The target was nucleoside diphosphate kinase from Rhabditomorpha.

Target sequence: MWSLMLLKPDIVAHPVLLKATLRELLDAGIVIAAASKVQLSREKAQKLYETHRGKFFFYRLVRHVTSGPVVAMRVEGDVRKILGSSHFYPLPTDGNFSTIRQRCALSDVRNVAHASDSEAAERELALFEPLPPSQLFLSETLGSAYAVEIRS

Starting binder: MTVEELYELNERLADMYLVPLVMFYELKESGNSDKEKMEFLKKKMAELSIMMFEVFKQYSDDDDDI

A model of the two together, with the target as the first chain:
Amino acid sequence: MWSLMLLKPDIVAHPVLLKATLRELLDAGIVIAAASKVQLSREKAQKLYETHRGKFFFYRLVRHVTSGPVVAMRVEGDVRKILGSSHFYPLPTDGNFSTIRQRCALSDVRNVAHASDSEAAERELALFEPLPPSQLFLSETLGSAYAVEIRS
Amino acid sequence: MTVEELYELNERLADMYLVPLVMFYELKESGNSDKEKMEFLKKKMAELSIMMFEVFKQYSDDDDDI
């Protein structure tokens, strides 16, 4: 099943964090079929997060995802397992952070990525279609070794 | 503290956390095997995460999946 994963601006702004996130997804067997760096308009961000309209964090969330480029991806696999729960606090006291969010999240809205749930996946993907095949993006970001296979 | 002051404090703590976080991944990307520096950076991240949690829980809604 295809879904949308959107890497948020503070990850995208740091090449080493972007590379590490993409590498972890690929190493876990996630298929990234399409990917592009995009700048969200306020309107598109509000549509993406429409179920959060009225929540205390909504304006901060929209402000964050529009504050710089994001990476929008069409993915297949259990990305939510790799990303980790949005309820990542309290963190392990031994400092062994097993999910991407436990290691890299900075706040409730600056939590690495958006990952569609199954009910919203088709609608959310449609907000970003068309996305180009991921091969070029992955080769430019990670090197040619990671741009091996594109599923159509 | 007001909600706005909590957001500002969280942003300052996040900026502090981002420094050791980026340094940690720069070491991993470079293939550097300086395990002492990597453990030091992980310790700093864990220490900062405790402070970030204390601020975060004062304004967060734990029933939402953001």

All structures and binding outcomes here were predicted by computation, not measured.

The N10K+E29Q mutant underperformed the baseline, the starting binder, in silico. In the binder's first helix, N10 had only grazed the target, and K10 found no lasting partner. Q29 hydrogen-bonded to the backbone of target V16 and lay against V16 and K19, but gave up the salt bridge from E29 to target R23, a plausible cost.

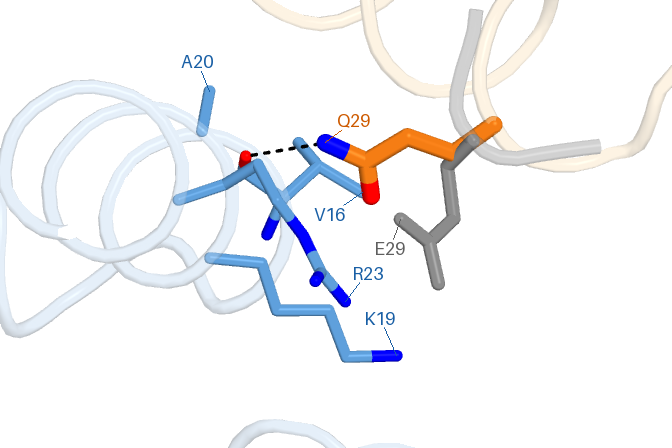
E29Q near target V16, K19 and R23, with the old side chain gray, the new one orange and target residues blue. Throughout, dashed lines are the polar contacts of just the one model drawn; the text goes by what most predictions agree on, which may be fewer bonds.

N10F+L21Q underperformed badly in silico, and no reliable complex could be modelled. L21, in the first helix, had rested against target L17 and C104. A polar amide probably suited that nonpolar patch poorly, though the bulky F10 may have contributed.

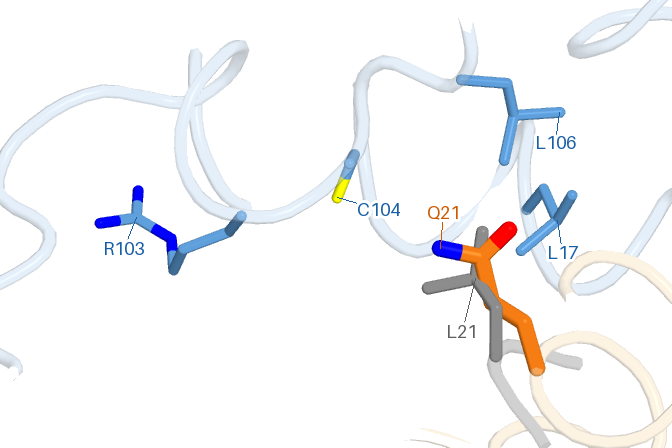
L21Q near target L17, C104 and L106.

With E11P+M52Q, the binder fell far below the baseline in silico, its placement uncertain. E11 had formed a salt bridge with target R110, and M52, in the second helix, had touched target L106. Proline removed the charge and may have disrupted the first helix, but its effect could not be separated from that of Q52.

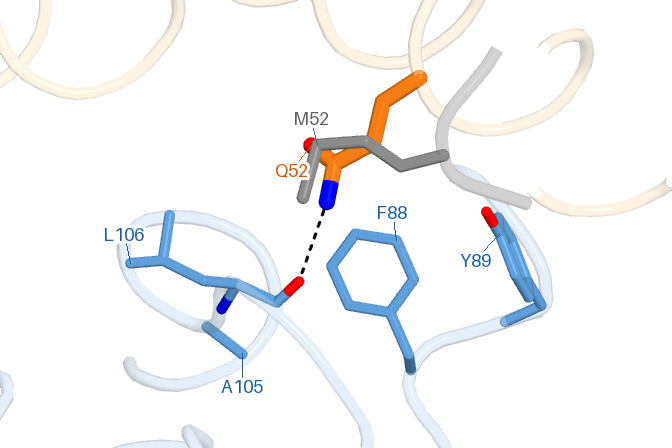
M52Q near target Y89, A105 and L106.

A14V+E29Q underperformed by a wide margin in silico. Binder V14 met target L106 as alanine had, while Q29 again exchanged the bridge to target R23 for contact with V16. Valine's branched side chain is less favorable in a helix and may have fitted poorly here, although the contacts showed no clear cause for so large a drop.

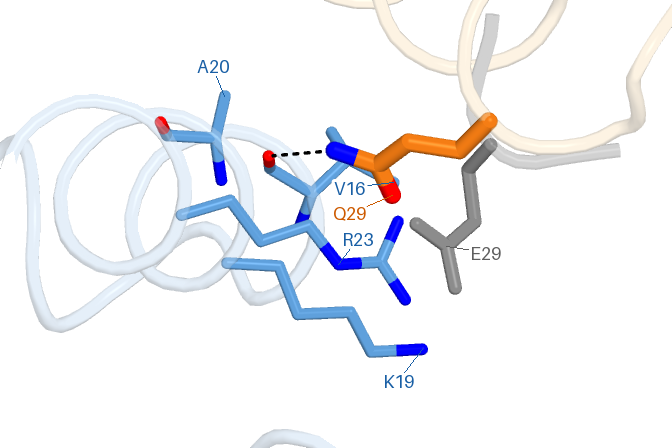
E29Q near target V16, K19 and R23.

The E11F+S60E mutant underperformed in silico. F11 still lay against target R110 but could not pair with its charge. E60, just past the second helix, hydrogen-bonded to target H87, whereas serine had only brushed target F56. The missing salt bridge may have outweighed that gain.

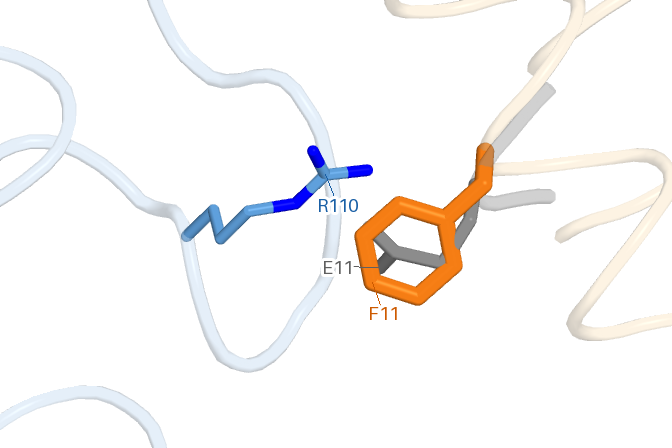
E11F beside target R110.

L21I+D63T also underperformed in silico. I21 kept target C104 but lost L17, suggesting that shape mattered as well as hydrophobicity. In the binder's tail, T63 traded a glancing contact with target H87 for packing on F57 and backbone hydrogen bonds to S86 and N111. The whole binder shifted, which made the cause hard to isolate.

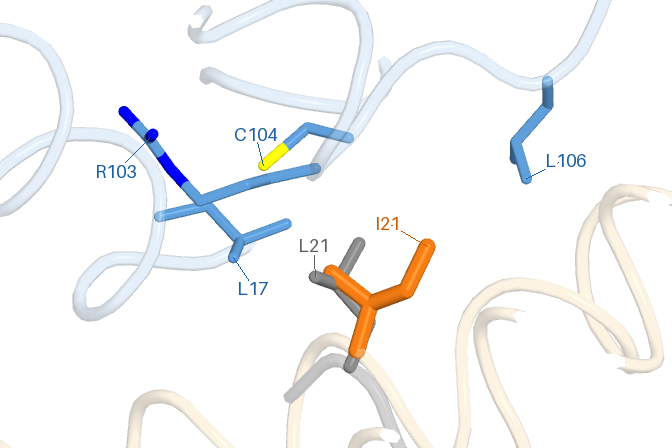
L21I near target L17, C104 and L106.

F56Y+D61K outperformed the baseline in silico and replaced it. Binder Y56, in the second helix, kept the ring's packing against target Y89 and D108 while adding a hydroxyl. K61 left target F56, where aspartate had rested, and only skimmed H87. Elsewhere, binder E4 gained a salt bridge to target R60, but hydrogen bonds to target R103 disappeared. The local contacts did not explain the improvement.

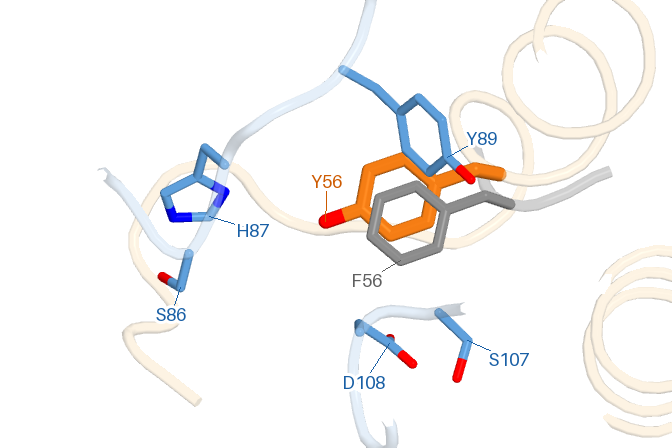
Binder F56Y near target H87, Y89 and D108.

A14L+D63L underperformed heavily in silico. L14 reached beyond target L106 to S107 and R110, and L63 settled against target D108, yet binder E11 lost its hydrogen bonds to target S107 and R110. Together with the valine mutant, this suggested that position 14 had little room for more than alanine.

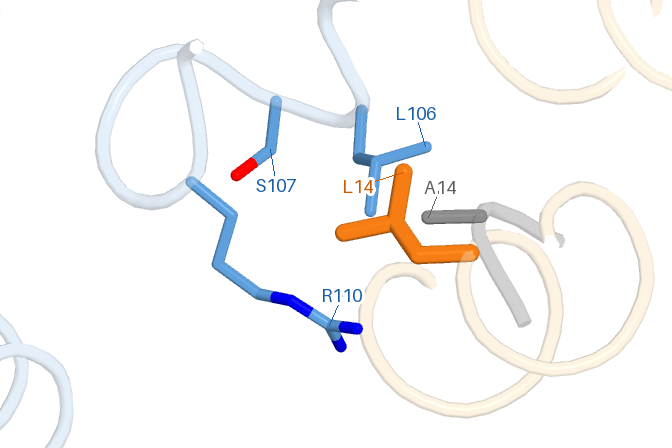
A14L near target L106, S107 and R110.

For L21A+K61R, the result in silico was far below the baseline. R61 picked up contact with target F56, but A21 was too short to stay against target L17 and C104. Leaving that nonpolar patch uncovered was the likelier cause, consistent with the other replacements of L21.

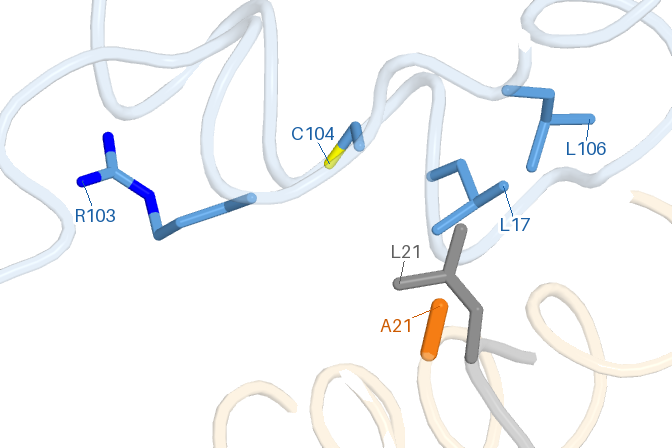
L21A near target L17, C104 and L106.

The S49D+M52K mutant outperformed in silico and became the baseline, carrying F56Y+D61K with it. In the second helix, D49 touched target L91 as serine had. M52 had by then been resting on target Y89; K52 kept that contact, packed against L106 and hydrogen-bonded to the backbone of A105 and L106. Lysine's long nonpolar stem and terminal amine plausibly suited this mix of side chains and carbonyls, though neither substitution was tried alone.

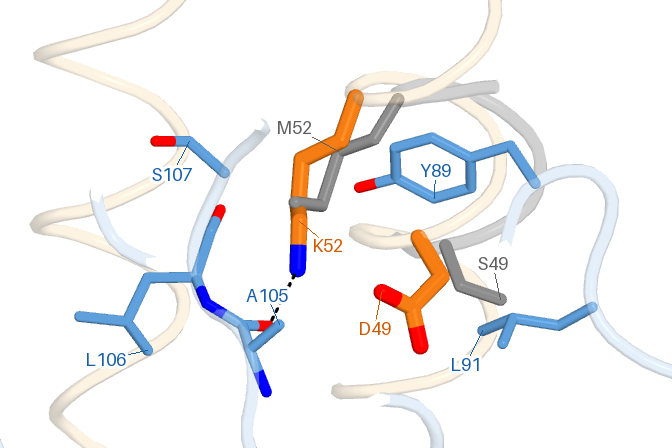
M52K and S49D near target Y89, L91, A105 and L106.

E26V+F53D underperformed in silico. V26, in the first helix, nearly lost the contact that glutamate had made with target V16. D53 kept target Y89 but lost P90, and binder Y56 came away from Y89. A small charged group was probably a poor stand-in for phenylalanine on this ring-lined surface.

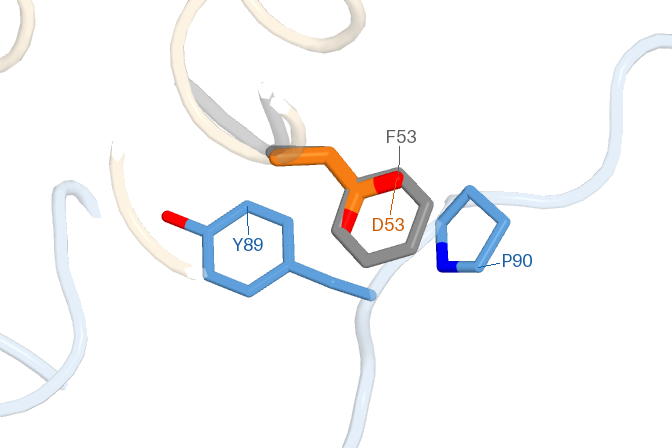
F53D beside target Y89 and P90.

A46R+D65E performed on a par with the baseline in silico and was not kept. R46 only skimmed target L91 and T93, where alanine had made no lasting contact. In the tail, the longer E65 moved its salt bridge from target R80 to R101 and added S85, apparently an even trade.

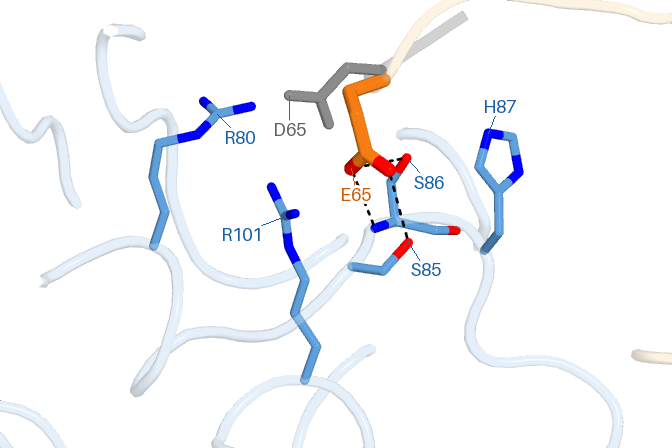
D65E near target R80, S85, S86 and R101.

A46R+M51Q made no real difference in silico, so the baseline stayed. R46 brushed target P92 and T93, and neither methionine nor glutamine at position 51 engaged the target. Both second-helix positions seemed peripheral to the interface.

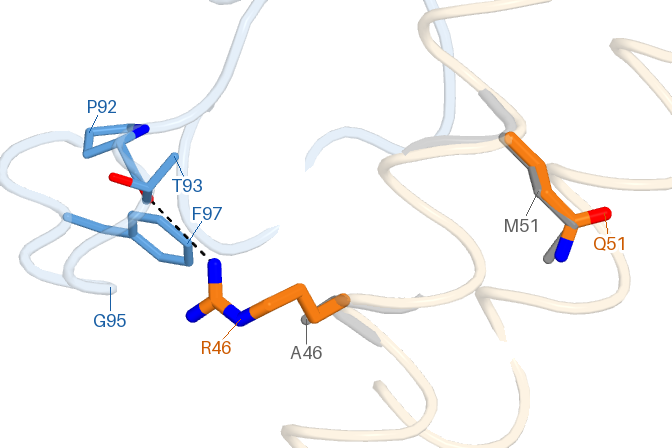
A46R and M51Q, with target P92, T93, G95 and F97.

The D64E+D65E mutant roughly matched the baseline in silico and was also set aside. E64 kept the salt bridge to target K55 while exchanging F57 for H52, and E65 again paired with target R101 instead of R80. The tail seemed to accept either acid's length, perhaps because it could flex toward a nearby positive charge.

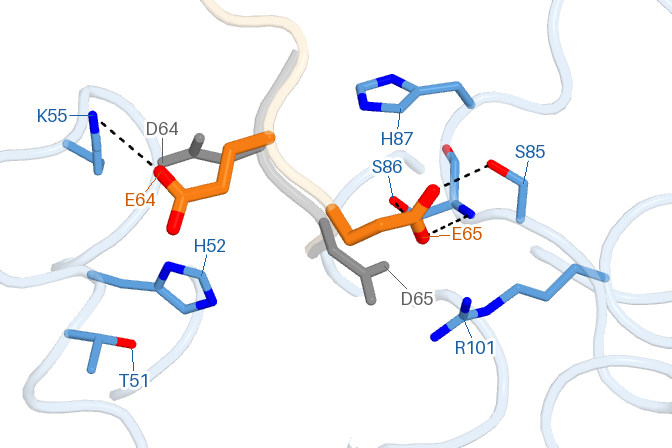
D64E and D65E near target H52, K55, S86 and R101.

D49W+S60V underperformed in silico. W49 extended the contact with target L91 to F88, Q102 and the backbone of Y89, but binder K52 lost its packing on Y89. V60 left target F56, against which serine had been resting, and scarcely reached H87. The larger footprint of tryptophan evidently did not offset the other changes.

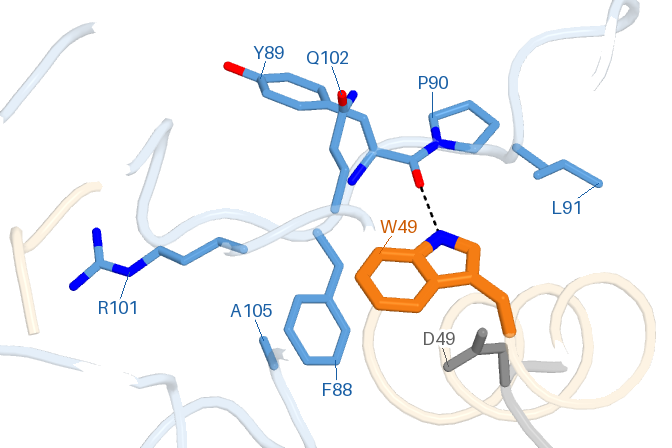
D49W near target F88, Y89, L91 and Q102.

With K52H+Y59F, the binder underperformed in silico. H52 gained a hydrogen bond to target Y89 and contact with S107, but lost the bond to the A105 backbone. At the end of the second helix, F59 kept target F56 but lost R60 and D108, including the hydrogen bond tyrosine had made to D108. Either loss could have accounted for the decline.

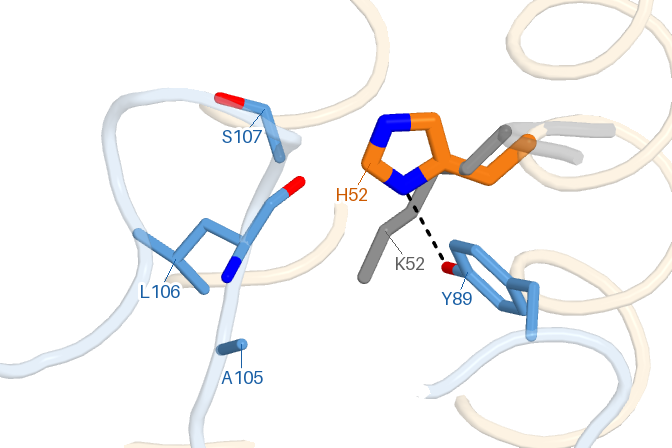
K52H near target Y89, A105, L106 and S107.

F53I+D63T came out about level with the baseline in silico and was not adopted. I53 stayed on target Y89 and exchanged P90 for F88 and L91, while T63 preserved the backbone hydrogen bond to target H87. Position 53 thus seemed to need nonpolar bulk more than an aromatic ring. The tolerance of T63 also pointed toward I21 as the problem in L21I+D63T, although the baseline had since changed.

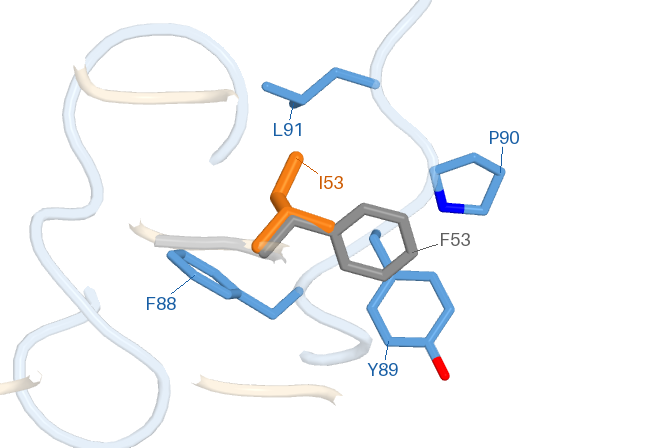
F53I near target F88, Y89, P90 and L91.

The best design was S49D+M52K+F56Y+D61K, which far outperformed the starting binder in silico and had a confidently predicted interface.

Final binder: MTVEELYELNERLADMYLVPLVMFYELKESGNSDKEKMEFLKKKMAELDIMKFEVYKQYSKDDDDI

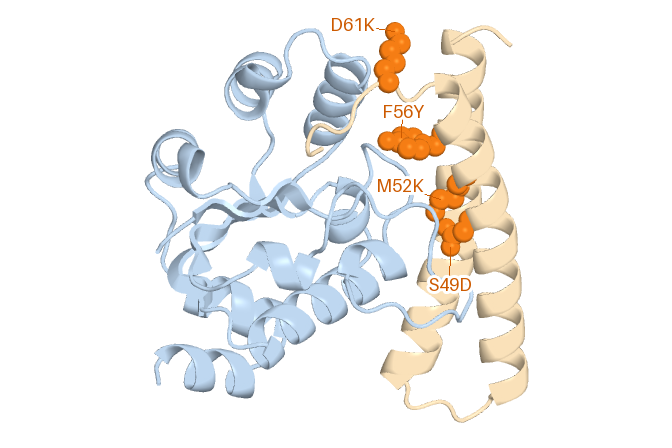
The final complex, with the target pale blue, the binder pale orange and the substituted side chains as orange spheres.

Because substitutions came in pairs, preferences at single positions remained inferences. Along the binder's first helix, the predictions favored leucine at 21 against target L17 and C104, within a nonpolar face that included the unvaried L18, V22 and Y25. They also favored alanine at 14 beside target L106, and glutamates at 11 and 29 to pair with target R110 and R23.

On the second helix, they favored lysine at 52 for the target's A105 and L106 backbone, a sizeable nonpolar residue at 53 against target Y89, and tyrosines at 56 and 59 near target D108. D49 and K61 belonged to the improved mutants but had no clear role of their own. In the tail, aspartate or glutamate served at 64 and 65, facing target K55 and R80 or R101, while positions 46 and 51 tolerated the changes tried.

The predictions argued against enlarging A14, replacing L21 with a smaller, β-branched or polar residue, removing the charge at 11 or 29, and placing aspartate at 53 or tryptophan at 49.